# Substitutions in a minibinder against a Salmonella DUF1076 protein

The target is a DUF1076 domain-containing protein from Salmonella enterica.

Target sequence: MQSDIMRSQLHKKIEEFSFPVDTEGFLCAEEYLKCPITLDVPKNGVFVKVSSQSDVCCLFDKDALLNLVRQELKHPLSREPISMDMIVRKRDCYFNTSREKFTSI

Starting binder sequence: SKEDEMDILAQFKRSFLDFAKTKSERTYRELRRWLLRQRKRWADSPLVVAVIDEYLKAIDEIMRNQ

A model of the two together, with the target as the first chain:
């Protein structure tokens, strides 16, 4: 169970690390920019690791992710709780063409 | 903006490093096409254009030497 302090910290980090999505600014097909929750390319997005133990990231719609965290729901792919270290900066993620996935550094 | 320039420059670097791991023809073609599109998008930024031109030269030379 996440504490109210943790949820507040997650909210702040999601807001801080979110960005307006520029689809042409990433070397990937648009398919890879679709949020796992909304199934559309977000207007404002944030990169989230699939799990705390993975360098693989997905782009999430900011508002959908905030709602997921507020409801204490788990990451849709890994079924892990969203933790602080899973929220990563735009500049730290890139599309790895050989793996066909976003990865964090 | 300056922050936007820094963000796209970081993407160029990461995409180049990804290409350099395998040096595959497919990744080369994808990166080259994308860099040319970025060159058009960022035509008003001499810094970004100069960096793109250096990456284009580097990836072309890598493939020529294979």
């Amino acid at each position: 169970m996440q504490s109210d302090i943790m949820r507040s910290q997650l909210h702040k980090k999601i807001e801080e690390f979110s960005f307006p999505v520029d689809t042409e600014g990433f070397l990937c097909a648009e398919e890879y920019l679709k949020c796992p929750i909304t199934l559309d390319v977000p207007k404002n997005g944030v990169f989230v690791k699939v799990s705390s133990q993975s360098d693989v990231c997905c782009l999430f719609d900011k508002d959908a992710l905030l709602n997921l965290v507020r409801q204490e729901l788990k990451h849709p792919l890994s079924r892990e709780p969203i933790s602080m270290d899973m929220i990563v900066r735009k500049r730290d993620c890139y599309f790895n063409t050989s793996r066909e996935k976003f990865t964090s550094i | 903006s300056k922050e936007d320039e820094m963000d796209i420059l970081a993407q160029f670097k990461r995409s180049f490093l990804d290409f350099a791991k395998t040096k595959s023809e497919r990744t080369y073609r994808e990166l080259r096409r994308w860099l040319l599109r970025q060159r058009k998008r960022w035509a008003d930024s001499p810094l970004v254009v100069a960096v793109i031109d250096e990456y284009l030269k580097a990836i072309d030379e890598i493939m020529r030497n294979q």

All structures and outcomes here are computed predictions, untested by experiment.

## Contacts along helices 1 and 2

The first candidate is S15W+D18T+L31Y. In the starting design, the initial reference, binder Ser15 grazes target Leu27 and binder Leu31 rests against it. Binder Asp18 lies against target Tyr94 and Asn96 and hydrogen-bonds to Thr97, including its backbone. The combination is predicted to impair binding severely, and no reliable complex emerges. Crowding around target Leu27 and loss of the carboxylate are both plausible causes.

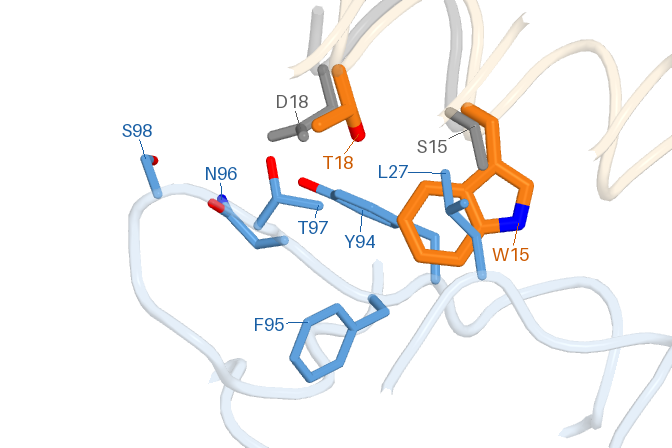
D18T and S15W are shown with target Leu27 and Tyr94 to Ser98, old side chains in gray, new ones in orange and target residues in blue. These views use one predicted model apiece and draw its polar contacts as dashes; the description keeps to bonds found in a majority of the models.

D7E+D18Y+W34F again replaces binder Asp18. It also alters Asp7, which forms salt bridges with target Lys90 and Arg91, and Trp34, which covers target Gly25, Phe26 and Leu27 and hydrogen-bonds to the Glu24 backbone. This candidate is far inferior by the score, with no dependable placement. Phenylalanine lacks the indole NH and tyrosine the negative charge, but their effects cannot be separated.

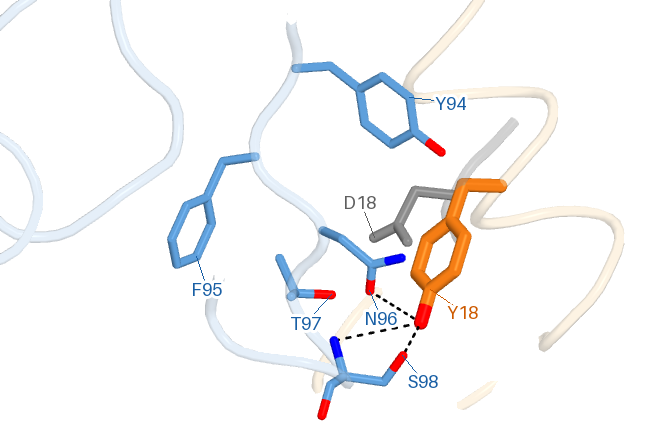
D18Y is shown with target Tyr94 to Ser98.

R14H changes a binder residue that lies against target Tyr94 and Ile105. It is computed to be favorable and becomes the reference. Histidine keeps both contacts, and binder Asp18 now also nestles against target Thr97. A compact ring may suit this aromatic and aliphatic patch better than a long, flexible cation.

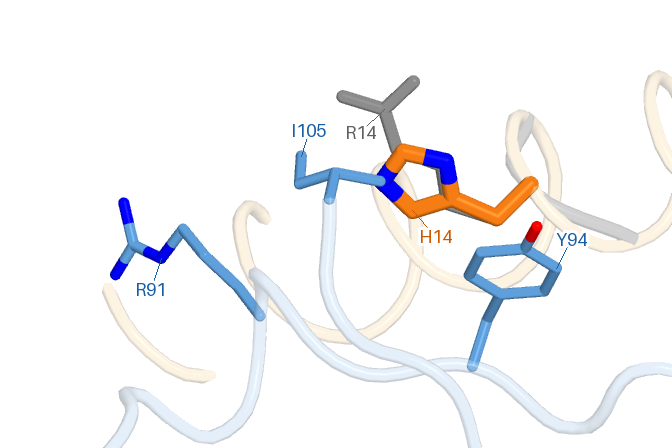
R14H is shown with target Arg91, Tyr94 and Ile105.

Q11I removes a binder amide that contacts target Phe26 and hydrogen-bonds to the Cys93 backbone. The substitution is predicted to impair binding. Isoleucine only brushes target Gly25, Phe26 and Lys90. Binder Asp7 loses its salt bridge to target Lys90, and binder Ile8 leaves target Gly25. In this setting, the lost hydrogen bond and looser fit seem to outweigh gains elsewhere, including a salt bridge from binder Glu3 to target Arg91.

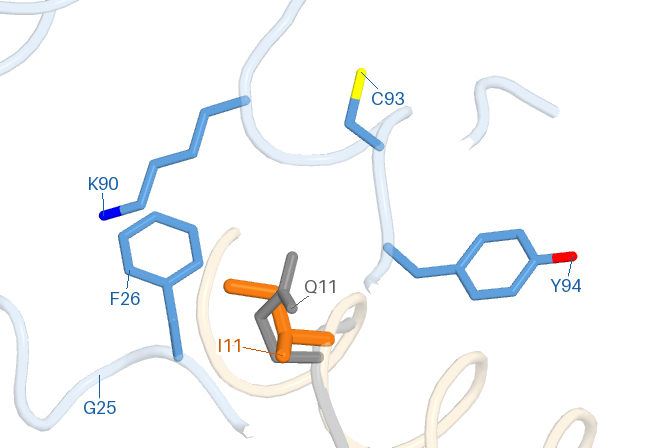
Q11I is shown with target Gly25, Phe26, Lys90, Cys93 and Tyr94.

Q11H+E30F+Q38M alters binder Gln11 together with Glu30, which skims target Leu27, and Gln38, which hydrogen-bonds to the target Glu24 backbone. The set is computed to be strongly unfavorable, and the binder finds no clear position. Replacing two amides that bond to the target backbone may be too costly.

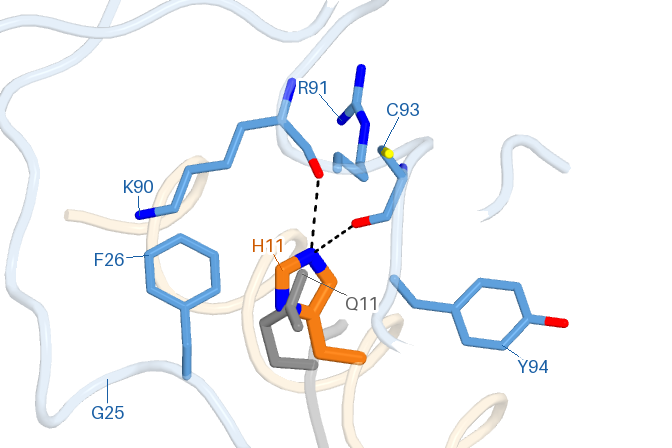
Q11H is shown with target Gly25, Phe26 and nearby residues from Lys90 to Tyr94.

In H14R+T27I+L36E, binder His14 starts against target Tyr94 and Ile105, binder Thr27 just reaches target Thr97, and binder Leu36 has no stable target contact. The candidate is inferior by the score. Arg14 keeps the same partners, Ile27 settles on target Thr97, and binder Asp18 gains a hydrogen bond to target Ser98. The result fits the earlier preference for histidine, although Glu36 could also disturb the binder's fold.

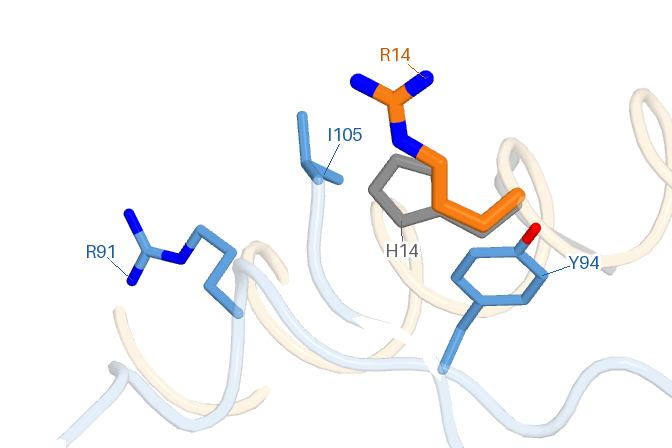
H14R is shown with target Arg91, Tyr94 and Ile105.

Q11N+H14Y+T27I shortens the binder amide bonded to target Cys93, enlarges the ring on target Tyr94 and Ile105, and replaces the threonine near target Thr97. Together these are predicted to impair binding. Tyr14 retains its partners and Ile27 meets target Thr97 and Ser98, but Asn11 makes only glancing contacts, perhaps because it is too short. Binder Asp18 gains a hydrogen bond to target Ser98 while losing one to Thr97.

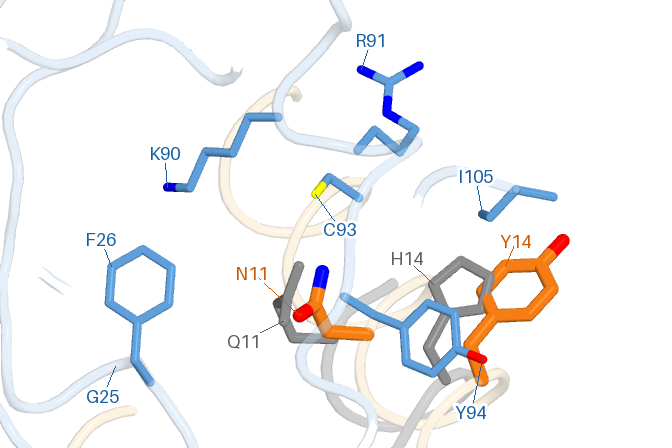
Q11N and H14Y are shown with target Phe26, Lys90, Cys93, Tyr94 and Ile105.

E3D shortens a binder side chain at the fringe of target Arg91. The computed effect is neutral, and the reference stays. Aspartate keeps the charge and the marginal contact, so little appears to depend on length here.

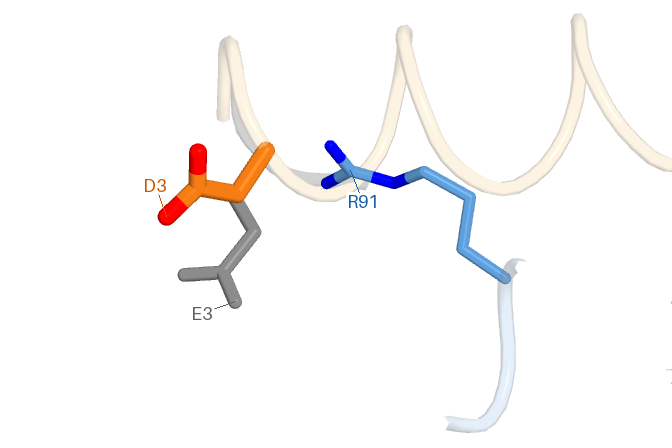
E3D is shown with target Arg91.

D18P replaces the binder aspartate that lies against target Asn96 and Thr97 and hydrogen-bonds to the latter. By the score, it is far inferior. Proline touches target Tyr94 and Asn96 but makes neither bond to Thr97. This single substitution suggests that those bonds matter, though proline may also distort helix 1.

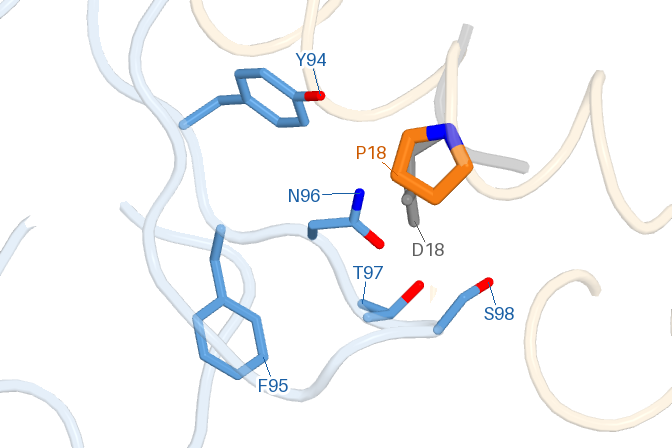
D18P is shown with target Tyr94 to Ser98.

## The surface around target Asp22 to Leu27

Q11L+H14W+R41H changes binder Gln11, on target Phe26 and Cys93, and binder His14, on target Tyr94 and Ile105. It also replaces binder Arg41, which forms salt bridges with target Asp22 and Glu24. A large impairment of binding is predicted, with no trustworthy complex. Histidine is shorter than arginine and mostly uncharged, so it would pair poorly with those acids, but either other substitution could contribute.

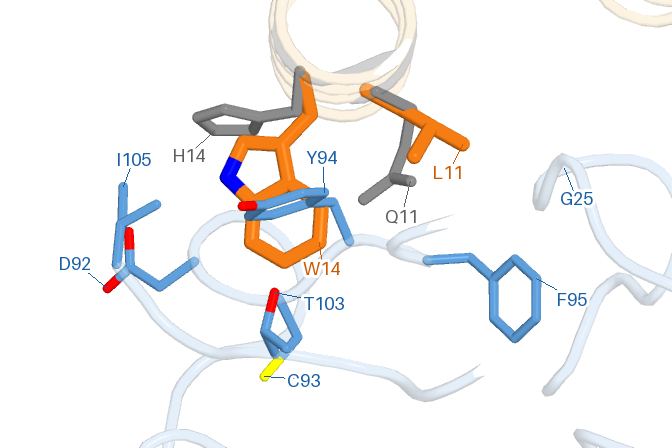
H14W and Q11L are shown with target Gly25, Asp92 to Phe95 and Ile105.

W34L removes the binder indole that spans target Gly25 to Leu27 and bonds to the Glu24 backbone. It is computed to be highly unfavorable, and this one substitution is enough to leave the binder's placement uncertain. Leucine offers neither a broad flat face nor a side-chain hydrogen-bond donor, and the site probably uses both.

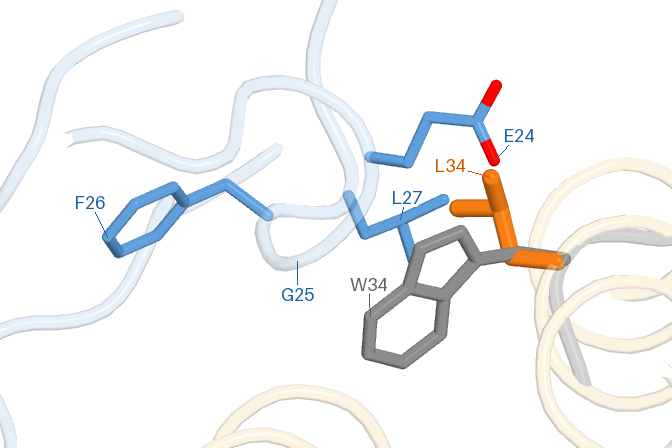
W34L is shown with target Glu24 to Leu27.

I8Q+K21R+I59A involves binder Ile8, resting on target Gly25, binder Lys21, faintly touching target Tyr94 and Asn96, and binder Ile59, away from the target in helix 3. The candidate is superior by the score, and all three substitutions enter the reference. Gln8 stays against target Gly25 and hydrogen-bonds to its backbone, which glycine leaves accessible. Arg21 remains peripheral and Ala59 makes no contact.

Binder Gln11 and His14 also gain hydrogen bonds to the backbones of target Lys90 and Arg91, respectively, and binder Ser15 closes on target Leu27. Binder Asp7 loses its salt bridge to target Lys90. Closer backbone pairing may explain the gain, but no single substitution can be credited.

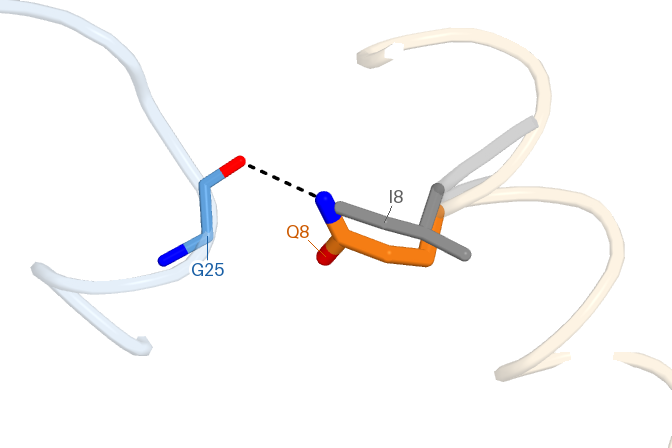
I8Q is shown with target Gly25.

A10N+E30K+L31F alters binder Ala10, against target Arg91, and binder Glu30 and Leu31, which respectively skim and press on target Leu27. It is predicted to impair binding greatly. Asn10 bonds to the target Arg91 backbone, while binder His14 loses its own bond there. Phe31 still meets target Leu27 and Lys30 stays marginal, but binder Ser15 pulls away from that leucine. The larger side chains at 10 and 31 may displace helix 1.

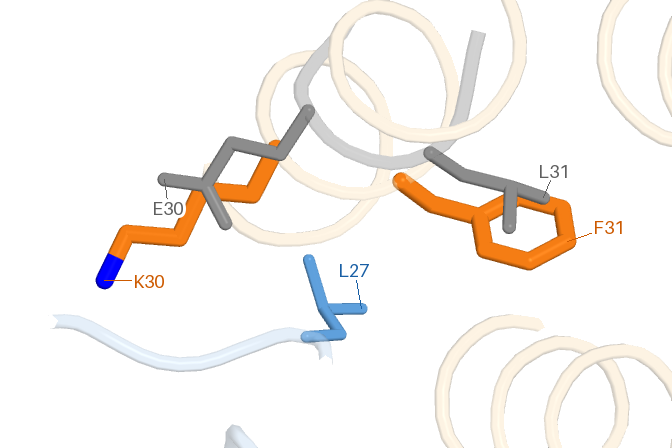
L31F and E30K are shown with target Leu27.

## Helix 1 and its neighbors near target Lys90 to Thr97

H14R, on its own, replaces a binder histidine that now bonds to the target Arg91 backbone as well as contacting Tyr94 and Ile105. The substitution is computed to be unfavorable. Arginine keeps the latter contacts and hydrogen-bonds to target Tyr94, but the backbone bond disappears, as does the contact of binder Ala10 with target Arg91. Histidine again seems the better fit, possibly because it allows a closer approach.

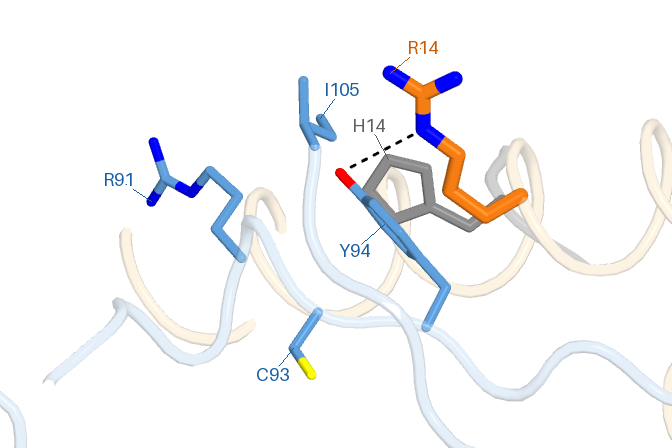
H14R is shown with target Arg91, Cys93, Tyr94 and Ile105.

D7N+Q8E+R41V changes binder Asp7, against target Lys90, binder Gln8, bonded to target Gly25, and binder Arg41, paired with target Asp22 and lying on Glu24. The score places it far below the reference, and no convincing complex forms. Glu8 cannot donate a side-chain hydrogen bond, and the other two substitutions remove charges that complement the target. Any of these could be responsible.

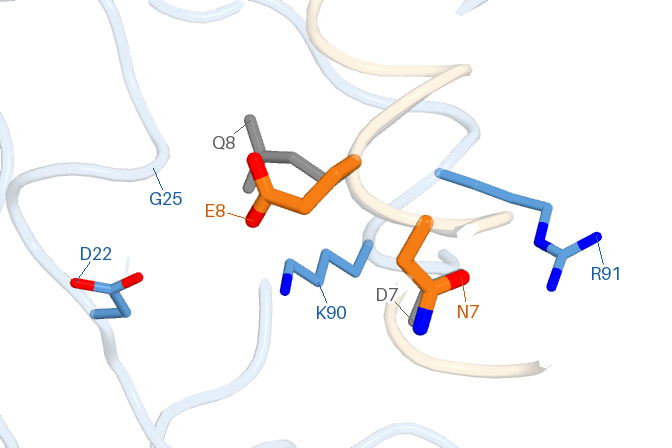
D7N and Q8E are shown with target Asp22, Gly25, Lys90 and Arg91.

R21K+W34F+Q38F alters binder Arg21, at the edge of target Tyr94 and Asn96, along with binder Trp34 and Gln38, both bonded to the target Glu24 backbone. Binding is predicted to be severely impaired, and the docking is unresolved. Neither phenylalanine can supply the lost hydrogen bond, which is consistent with the other replacements at these two positions.

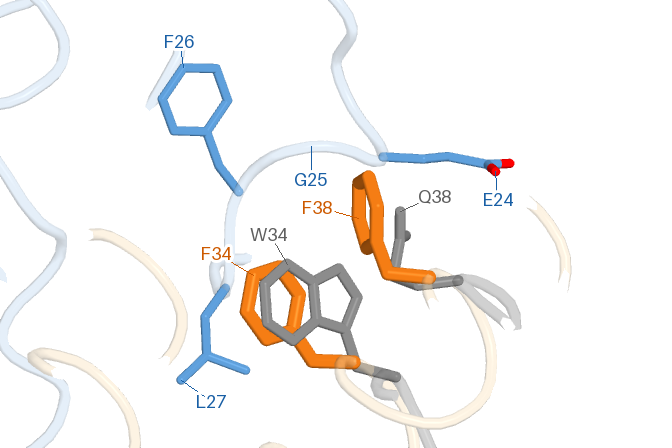
W34F and Q38F are shown with target Glu24 to Leu27.

Q11I+A43K+I52V replaces binder Gln11, which contacts target Phe26 and bonds to the Lys90 and Cys93 backbones. Binder Ala43, in a loop, and Ile52, in helix 3, have no steady target partners. The combination is predicted to improve binding and is carried forward as the reference. Ile11 now sits firmly against target Phe26 and Lys90, while Lys43 and Val52 stay clear of the target. Binder Arg21 gains a hydrogen bond to target Tyr94 and binder Asp18 regains contact with that residue, though binder Gln8 no longer rests on target Gly25.

Q11I alone was unfavorable earlier, so its effect may depend on the surrounding sequence. Alternatively, the two remote substitutions may supply the gain, in a way the contacts do not reveal.

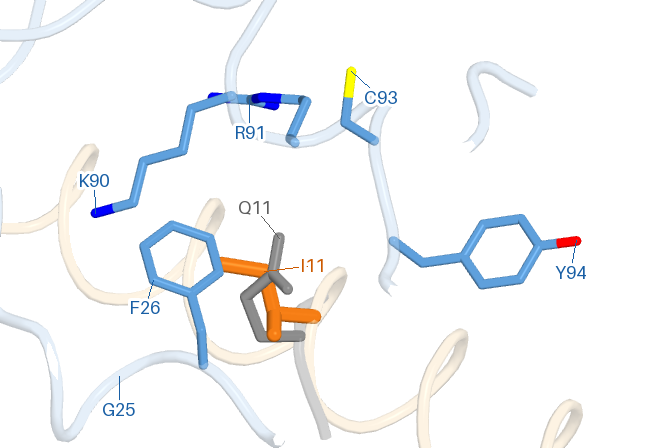
Q11I is shown with target Gly25, Phe26, Lys90, Arg91, Cys93 and Tyr94.

L17R+K40E+A50S changes three binder residues without persistent target contacts. The candidate is about level by the score and is not adopted. The new side chains also stay off the target, which probably explains the tolerance, although binder Asp18 fits less closely against target Thr97.

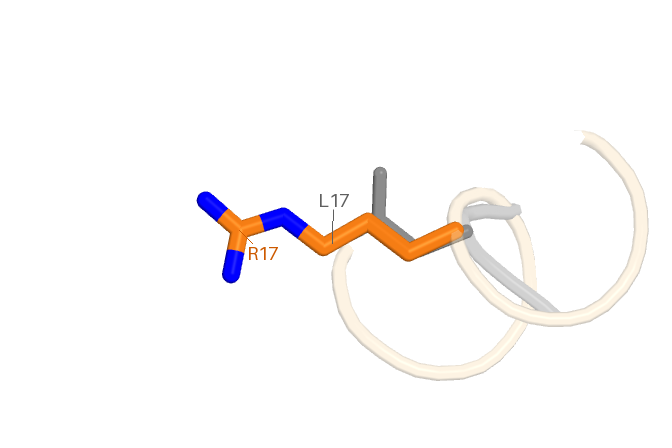
L17R is shown with no target residue near enough to be drawn.

T27I replaces the binder threonine that just reaches target Thr97. Predicted binding is essentially unchanged, so the reference stands. Isoleucine makes fuller contact with target Thr97, but binder Arg21 loses its hydrogen bond to target Tyr94, and the two effects may cancel.

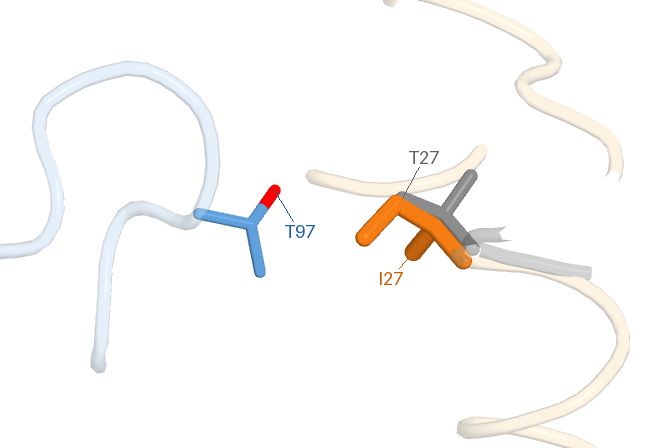
T27I is shown with target Thr97.

## The whole interface

The best design comes from the Q11I+A43K+I52V candidate and carries I8Q+Q11I+R14H+K21R+A43K+I52V+I59A relative to the start. It is far superior to the starting design by the score, and its interface is predicted with confidence.

Final binder sequence: SKEDEMDQLAIFKHSFLDFARTKSERTYRELRRWLLRQRKRWKDSPLVVAVVDEYLKAADEIMRNQ

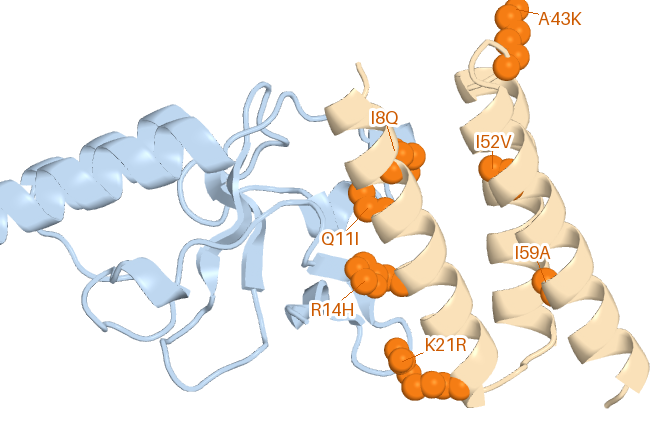
The final complex is shown with the target in pale blue, the binder in pale orange and side chains that differ from the start as orange spheres.

On helix 2, the predictions favor tryptophan at binder position 34, covering target Gly25 to Leu27 and bonding to the Glu24 backbone. The modelled interface also uses a glutamine donor at 38, arginines at 37 and 41 opposite target Glu24 and Asp22, and leucine at 31 against target Leu27. Of these positions, only 34 was tested alone.

On helix 1, the predictions favor aspartate at 18 for hydrogen bonds to target Thr97, and histidine over arginine at 14, against target Tyr94 and Ile105. The best design also has an acid at 7 facing target Lys90 and Arg91, an amide at 8 bonded to target Gly25, and small residues at 10 and 15, though evidence for these comes only from combined substitutions. Isoleucine at 11 fits against target Phe26 and Lys90, but is favored only in the final sequence context.

The predictions argue against shrinking binder Trp34 or placing proline at 18. Less directly, they discourage removing complementary charges, losing the donors to the target Glu24 backbone, and adding bulk around target Leu27.